Side-chain swaps in an antibody Fv against a DUF4258 protein

The target was a bacterial DUF4258 domain-containing protein: MAVRFHPHAQERMSERGATEDEVKATVQQGEQFAAKFGRTGFRRNFALDGEWRGRHYKTKQVEAYAAQEGTDWLVITVITRFF

The starting Fv, with VH and VL each numbered sequentially, was: VH: EVQLQESGPSLVKPSQTLSLTCSVTGDSITYFAWSWIRKFPGNKLEYMGYIDLNGDTSYHPSLKSRISITRDTSKNQYYLQLNSVTTEDTATYYCARDGDNYWGQGTSVTVSS VL: DIVLTQSPATLSVTPGDSVSLSCRASQSVDPYLHWYQQKSHESPRLLIKYAIDRSSGIPSRFSGSGSGTDFTLSINSVETEDFGMYFCQQDATDTITFGGGTKLEIK

Co-folded model of the target and the binder:
Amino acid sequence: MAVRFHPHAQERMSERGATEDEVKATVQQGEQFAAKFGRTGFRRNFALDGEWRGRHYKTKQVEAYAAQEGTDWLVITVITRFF
Amino acid sequence: EVQLQESGPSLVKPSQTLSLTCSVTGDSITYFAWSWIRKFPGNKLEYMGYIDLNGDTSYHPSLKSRISITRDTSKNQYYLQLNSVTTEDTATYYCARDGDNYWGQGTSVTVSS
Amino acid sequence: DIVLTQSPATLSVTPGDSVSLSCRASQSVDPYLHWYQQKSHESPRLLIKYAIDRSSGIPSRFSGSGSGTDFTLSINSVETEDFGMYFCQQDATDTITFGGGTKLEIK
């Protein structure tokens, strides 16, 4: 139920333009899949229609990779893609 | 800050077991995958294997009959055992946190009579 | 196993030259292709992750490109500190592999 962030994920979120709210929504409402290294992956698209690093994009996709802790999730890293 | 350090013997005789320890400080080993990589004379790298956050392992097929990677989360350490070594196992051995830029300094191991 | 073939095996260049290093995979690894640099007596250093993502602290003269099975590391205006070994690595499968390496040396 709760979504927590490892410091590593917080650094990646800043670098890759993912907000805490986006990552929480991705874990709570996104597509779940098995990921490498025993992690669980979550993926969700967000409407952006705006700029990232000087270019315009319509969509931001957030992927979160997490370790399960009981009913809670610890997010270890994130990846973003812009289209 | 995460730091990794390899430790173990620098000289091992053929047919013996090479045992190395990676000591990790600055983060818990529970949440990441941890690997052993070696560099042979001649500058070739081999990814030997990893242990994941569930304690499950994956090994390079050429090594799977004689390699074991284990961990002790209470000591924040993980280990390499390589059985039945030959002179072809002479290399520099690295521990690393998979997926990022945290590597140990490497430890040189010579397999010789 | 996914085989990564790097070419050329050796590049001899003068500082200031621009170079491209090739890595070809035996099957698609997209986007799980990463580039490492290793200088003499140092541990490997991650340069590029996921084919194109420059790692933190890596100079902008390094860039990655490619997809599927064909990947390139480019170094624009090689500096004296850039000489050493370059390896591609894939982790698209549980059996992680490195390429054979390209040695970048001074002409």

Every structure and binding outcome described here came from computation, not from experiment.

The first trial paired VH D52->L/D98->F, and the predicted change in binding was a decrease. In the starting design, which served as the first template, both aspartates lay against target F37. Greasier side chains might seem natural partners for a phenyl ring, but the variant could not be placed reliably on the target. The added bulk may have been a problem, though neither swap was tested alone. The template was kept.

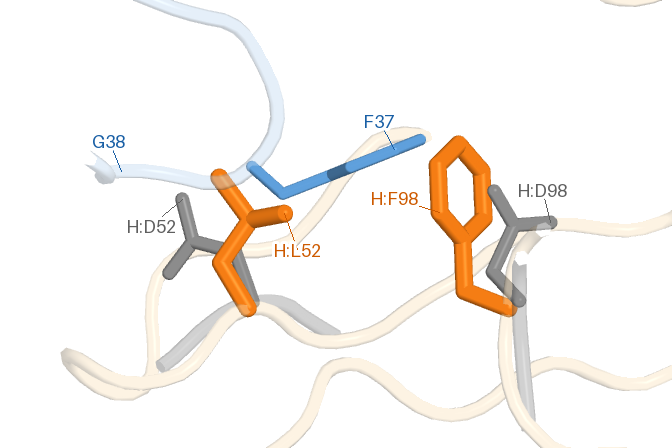
VH D52->L/D98->F near target F37 and G38, overlaid on the template's pose, with old side chains in gray, new ones in orange and target residues in blue. Throughout, dashed lines are the polar contacts of just the one model drawn; the text counts only contacts that most of the models share.

The VH A33->L variant's modelled grip was looser than before, and the swap was dropped. The small CDR-H1 alanine had rested on target F37, and with leucine no dependable complex emerged. The larger side chain may have fitted poorly among the neighbors it had in this template.

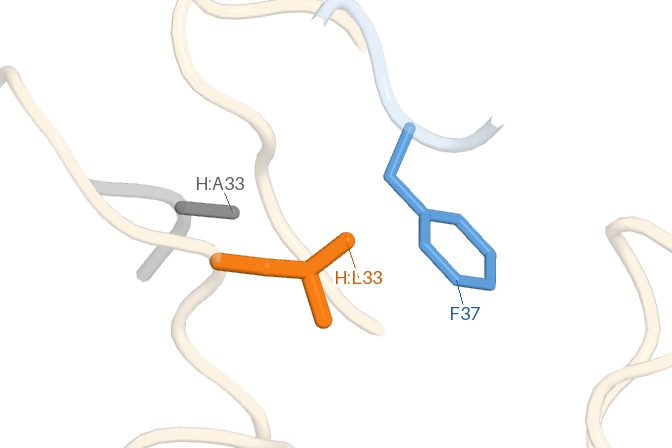
VH A33->L beside target F37.

With VH A33->R and VL S56->A, predicted binding went down, so neither was retained. VL S56 had only grazed target E15, whereas VH A33 had touched target F37 directly. A long, charged arginine in place of a methyl group is the likelier culprit, but the variant's placement was too uncertain to confirm that.

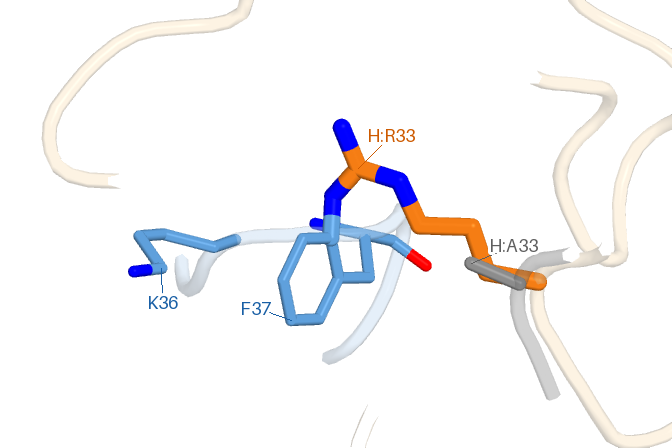
VH A33->R near target K36 and F37.

For VH Y50->R with VL D91->N, there was reason to expect weaker binding, and the template stood. VH Y50 had leaned on target F37, while VL D91 had held target K36 through a salt bridge and a backbone hydrogen bond. The pair thus removed an aromatic partner and a complementary charge from the same target loop. Either loss could have mattered, and there was no trustworthy structure to inspect.

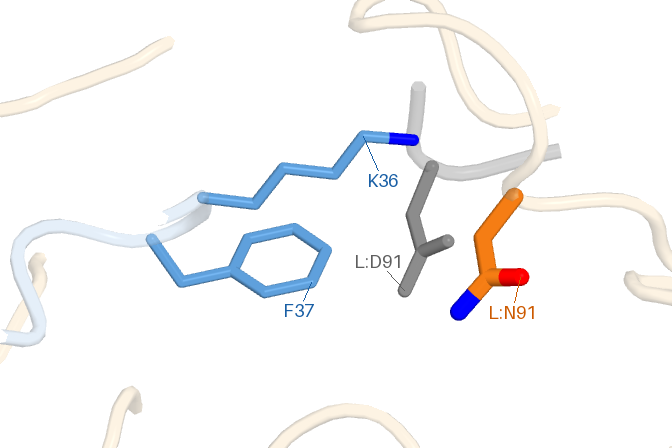
VL D91->N near target K36 and F37.

The VH D98->I/D100->L variant was assessed next, and its computed binding was on par with the template's. VH I98 lay against target F37 as the aspartate had, while VH L100 gave up a faint touch on target H8. Elsewhere, VH F32 came away from target H8 and VL Y50 from target I79. Making CDR-H3 more hydrophobic bought no new packing, and the swaps were left behind.

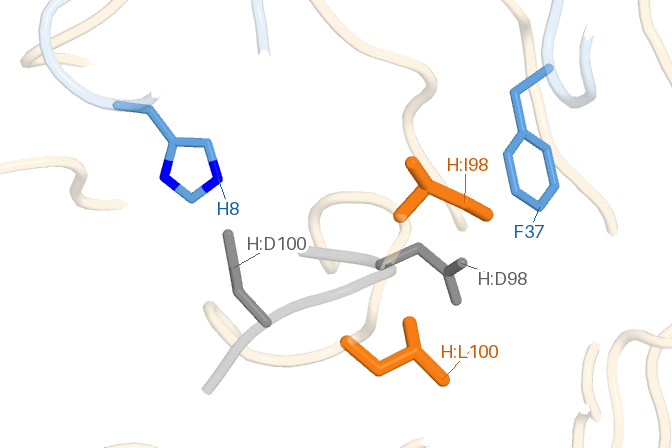
VH D98->I/D100->L with target H8 and F37.

For VL Y50->E/D91->Y, the predicted change in binding was an increase. VL Y50 had rested on target I79, but the glutamate instead formed salt bridges with target R12 and R16, two arginines one helical turn apart. Framework residue VL K49 also paired with target E15. VL Y91 only brushed target K36, losing the aspartate's bonds, although VL A92 picked up a backbone hydrogen bond to that lysine. The new charge pairs along the helix plausibly outweighed the loss at the loop. This variant became the template.

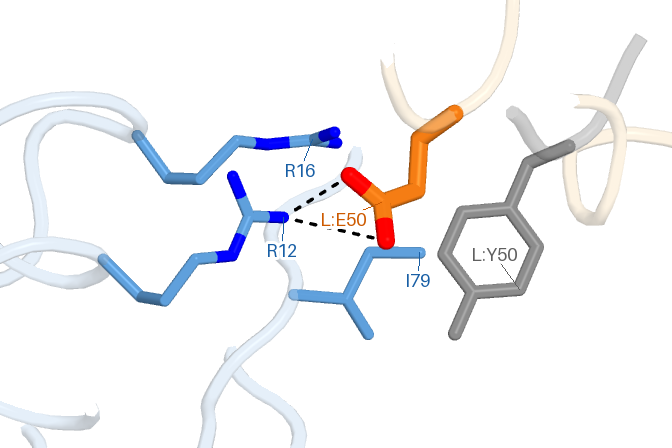
VL Y50->E with target R12, R16 and I79.

The VL Y32->Q/T93->Y variant's predicted grip was no tighter or looser than before, and it was set aside. VL Q32 lost the tyrosine's glancing contacts with target K36 and R81. VL Y93 made a backbone hydrogen bond to target K36, but VL A92 lost its own, and VH N54 let go of the target G38 backbone. This looked like a reshuffling of contacts with little net effect.

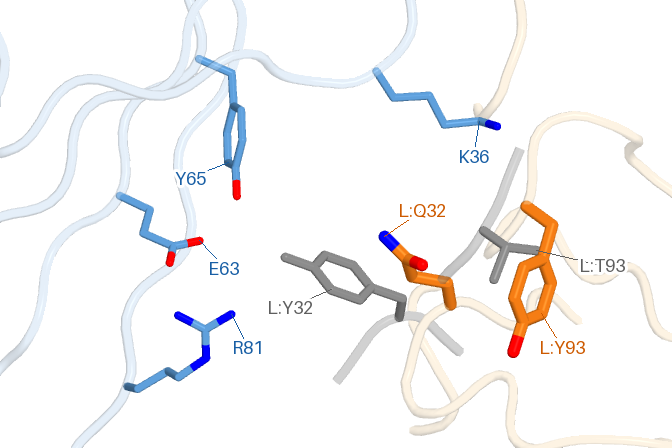
VL Y32->Q/T93->Y with target K36, E63, Y65 and R81.

With VH F32->L and VL E50->Y, modelled binding fell sharply, and the template was kept. VH F32 had nestled against target H6, H8 and I76, and VL E50 had bridged target R12 and R16. The variant had no reliable bound arrangement. Tyrosine cannot replace those salt bridges, and this template already lacked the one from VL D91 to target K36, so too few charged anchors may have remained. The share due to VH L32 could not be separated out.

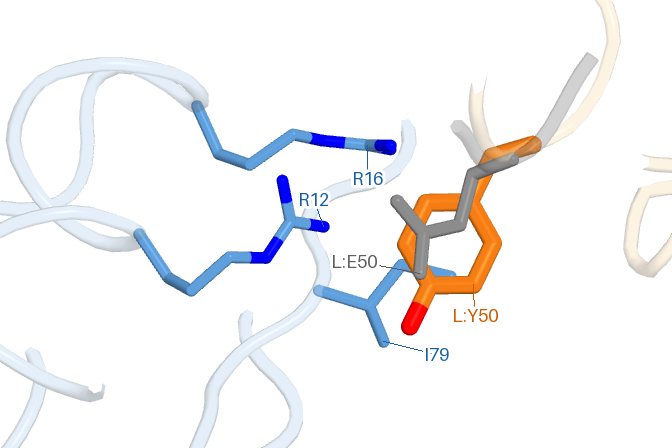
VL E50->Y, overlaid on the template's pose, with target R12, R16 and I79.

Combining VH Y31->N with VL Y91->K gave reason to expect weaker binding, and both were discarded. VH Y31 had covered target A67, E69, L74 and I76, hydrogen bonded to target E69 and made a backbone hydrogen bond with target R39. Asparagine is probably too small to cover that patch, and VL K91 would put a positive charge near target K36. Both explanations are inferences, since the variant's position on the target was unresolved.

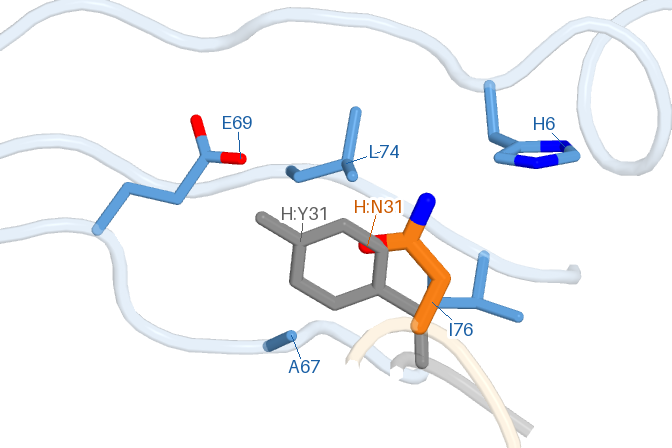
VH Y31->N with target H6, A67, E69, L74 and I76.

Next came VH D52->N with VL Y32->A, whose computed binding was weaker than the template's. VH D52 had sat against target F37, and VL Y32 had skimmed target K36 and R81. One swap removed a charge and the other a ring, but these modest contacts did not clearly explain the decline, and no convincing complex was obtained. Neither swap was kept.

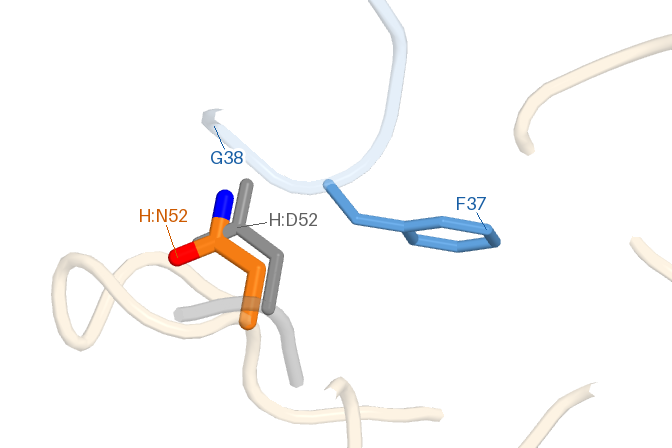
VH D52->N near target F37 and G38.

The predicted change in binding for VL P31->I/Y91->D was an increase. Restoring VL D91 recovered the salt bridge and backbone hydrogen bond to target K36, while VL A92 gave up its bond there. VL I31 lightly touched target I79 and R81, where proline had made no lasting contact, and neighboring VL D30 gained a salt bridge to target R81. The light chain now offered acids to both the helix and the loop, a likely source of the gain, although either swap may have contributed. Both entered the template.

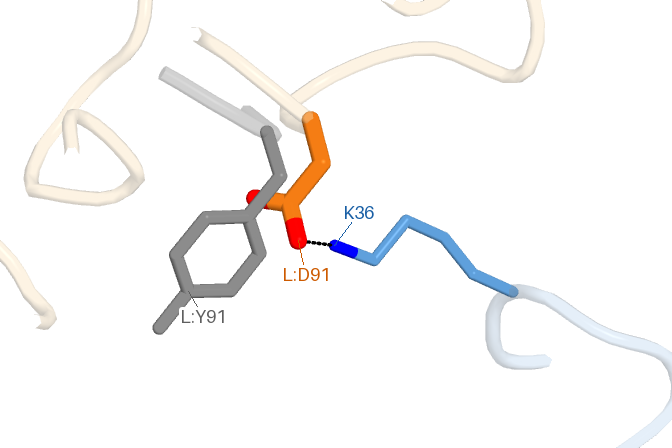
VL Y91->D beside target K36.

The VH D98->E variant's modelled grip was tighter than before, and it became the template. Glutamate kept the negative charge and added one methylene of reach. It still lay against target F37, and VH D100 gained packing on target H8, but the aspartate's salt bridge to target R39 was absent from this model. The benefit belonged to this single swap, yet the contacts did not readily account for it.

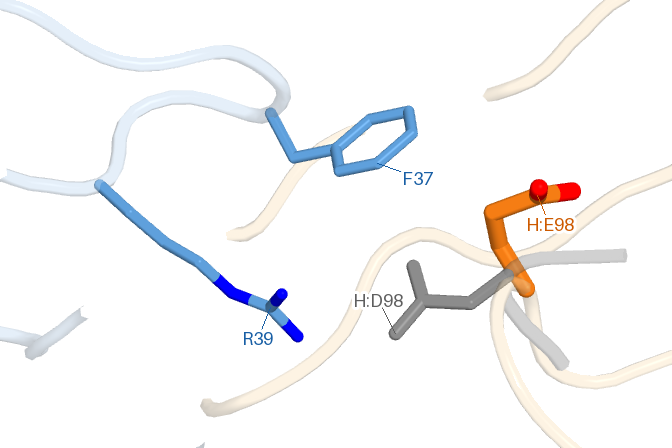
VH D98->E with target F37 and R39.

With VH F32->L/A33->L, predicted binding went up. VH L32 kept the contacts with target H6, H8 and I76, and VH L33 kept the one with target F37. Around them, VH Y31 settled onto target H6 and VH N54 bonded to the target G38 backbone. VH L53 moved onto target A67, giving up its packing on target F37 and R39 and its backbone hydrogen bond with the former.

Each leucine had appeared in an earlier losing trial. Perhaps trimming VH position 32 made room for growth at 33, or perhaps the swaps accumulated since then supported a different fit. Both were carried forward, showing that a swap rejected in one setting can be useful in another.

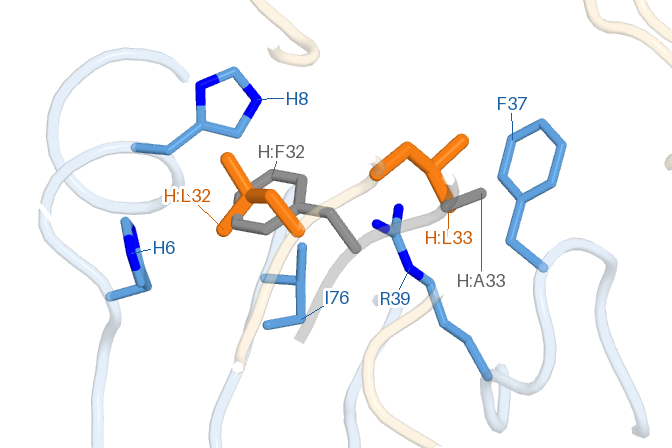
VH F32->L/A33->L with target H6, H8, F37, R39 and I76.

For VH L53->Q with VL D53->E, there was reason to expect stronger binding. VH Q53 stayed against target A67 and added hydrogen bonds to target R39 and to the backbone of target F37 and G38. An amide can satisfy the polar groups of a loop in a way that leucine's side chain cannot. VL E53 exchanged the aspartate's salt bridge with target R53 for one with target R16, though it came close to the like-charged target E15. VH Y31 also gained a hydrogen bond to target R4, while VL Y32 lost its packing on target I79. The swaps joined the template together, so the credit could not be divided.

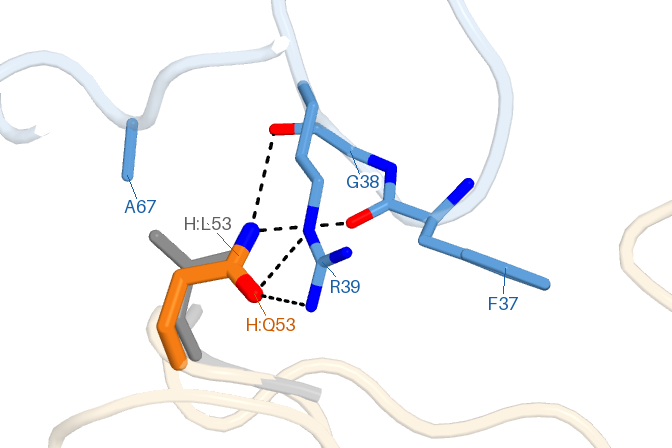
VH L53->Q with target F37, G38, R39 and A67.

When VH Y31->R was assessed, its computed binding was level with the template's. Arginine preserved the packing on target H6 and L74 and formed a salt bridge with target E69. However, it replaced the hydrogen bond to target R4 with two positive charges close together. Attraction and repulsion may have cancelled, and the tyrosine stayed.

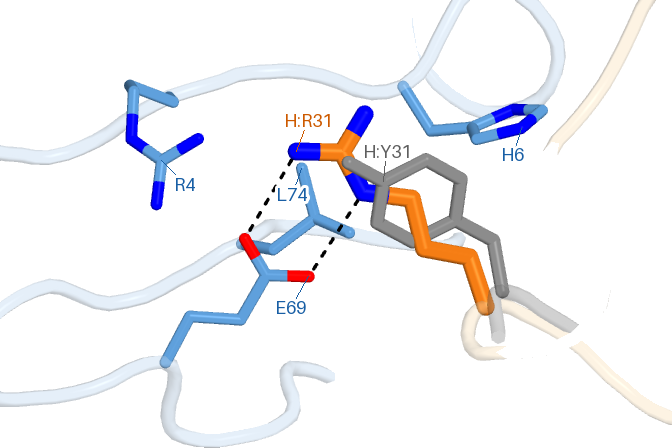
VH Y31->R with target R4, H6, E69 and L74.

For VL I31->L/A92->P, the predicted change in binding was essentially none. VL L31 lost a slight contact with target I79, and VL P92 grazed target K36 just as alanine had. VL Y32 gained packing on target I79 while VL E50 lost packing on target R16. Both swapped positions seemed peripheral in this template, which remained unchanged.

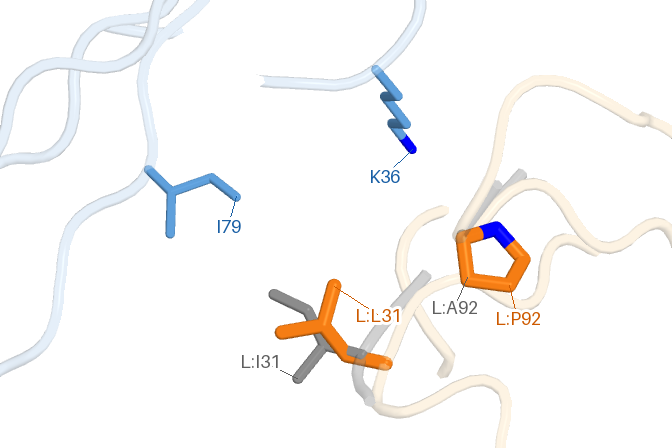
VL I31->L/A92->P with target K36 and I79.

The variant carrying VH L33->A and VL Y32->F had a far looser predicted grip than before, and it was rejected. VH A33 still touched target F37, and VL F32 lay on target I79. There was even new packing, from VH D52 and E98 on target F37 and from VL D94 on target K36. But hydrogen bonds disappeared, from VH Q53 and N54 to the target G38 backbone and from VH Y31 to target R4. In this template VH L33 may have held the heavy-chain loops where those bonds could form, although removing the VL Y32 hydroxyl could also have mattered.

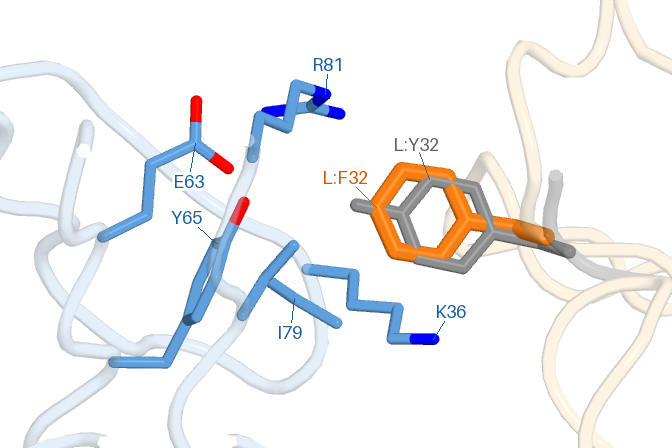
VL Y32->F with target K36, E63, Y65, I79 and R81.

With VL E50->D, modelled binding stayed put. The shorter acid kept the salt bridge to target R16 but no longer packed against it, while VL Y32 gained packing on target I79. Charge appeared to matter more than length here, and the template kept its glutamate.

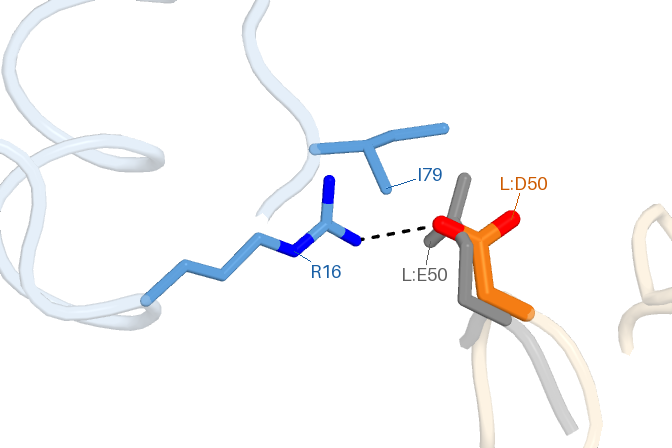
VL E50->D with target R16 and I79.

The best design overall was the template established in the fourteenth trial, predicted to bind far better than the start and modelled with a confident interface. It carried VH F32->L/A33->L/L53->Q/D98->E and VL P31->I/Y50->E/D53->E, with VL D91 restored.

Its sequence was: VH: EVQLQESGPSLVKPSQTLSLTCSVTGDSITYLLWSWIRKFPGNKLEYMGYIDQNGDTSYHPSLKSRISITRDTSKNQYYLQLNSVTTEDTATYYCAREGDNYWGQGTSVTVSS VL: DIVLTQSPATLSVTPGDSVSLSCRASQSVDIYLHWYQQKSHESPRLLIKEAIERSSGIPSRFSGSGSGTDFTLSINSVETEDFGMYFCQQDATDTITFGGGTKLEIK

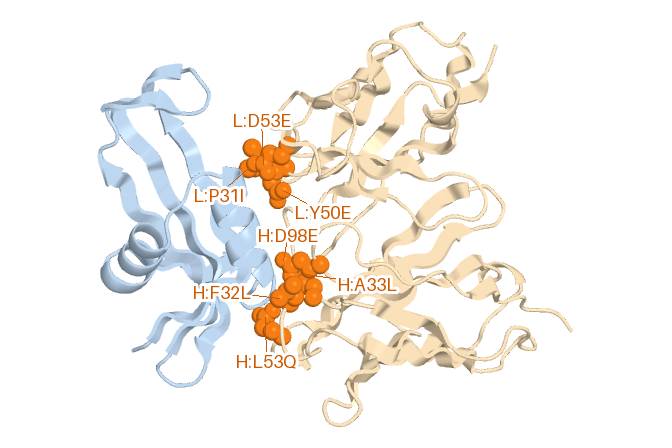
The final complex, with the target in pale blue, the binder in pale orange and side chains that differ from the start as orange spheres.

The predictions favored a binder that surrounded target F37 and satisfied the polar groups around it. VH L33, VH Y50 and VL I96 supplied nonpolar surface for the ring, while VH Q53, VH N54 and VL D94 hydrogen bonded to the loop's backbone. Acids suited the flanking positive charges, with VL D91 on target K36 and, in the final model, VH E98 on target R39.

Along the target helix, the predictions favored complementary charge: an acid of either length at VL 50 and glutamate at VL 53 for target R16, and VL K49 for target E15. VH D100 paired with target R12. Near target H6, H8, L74 and I76, they favored a large side chain at VH 31, either tyrosine or arginine, and a hydrophobic one at VH 32, with VH D27 hydrogen bonding to target H6.

The changes to avoid, judging mostly from paired swaps, were removing the acid at VL 50 or VH 52, shrinking VH 31, and placing positive charges beside target K36 and F37. Size at VH 33 depended on context: leucine was disfavored alone in the starting design but favored alongside VH L32 later. Extra hydrophobic surface was not enough by itself, and the best predicted binding came when packing was accompanied by hydrogen bonds and well-matched charges.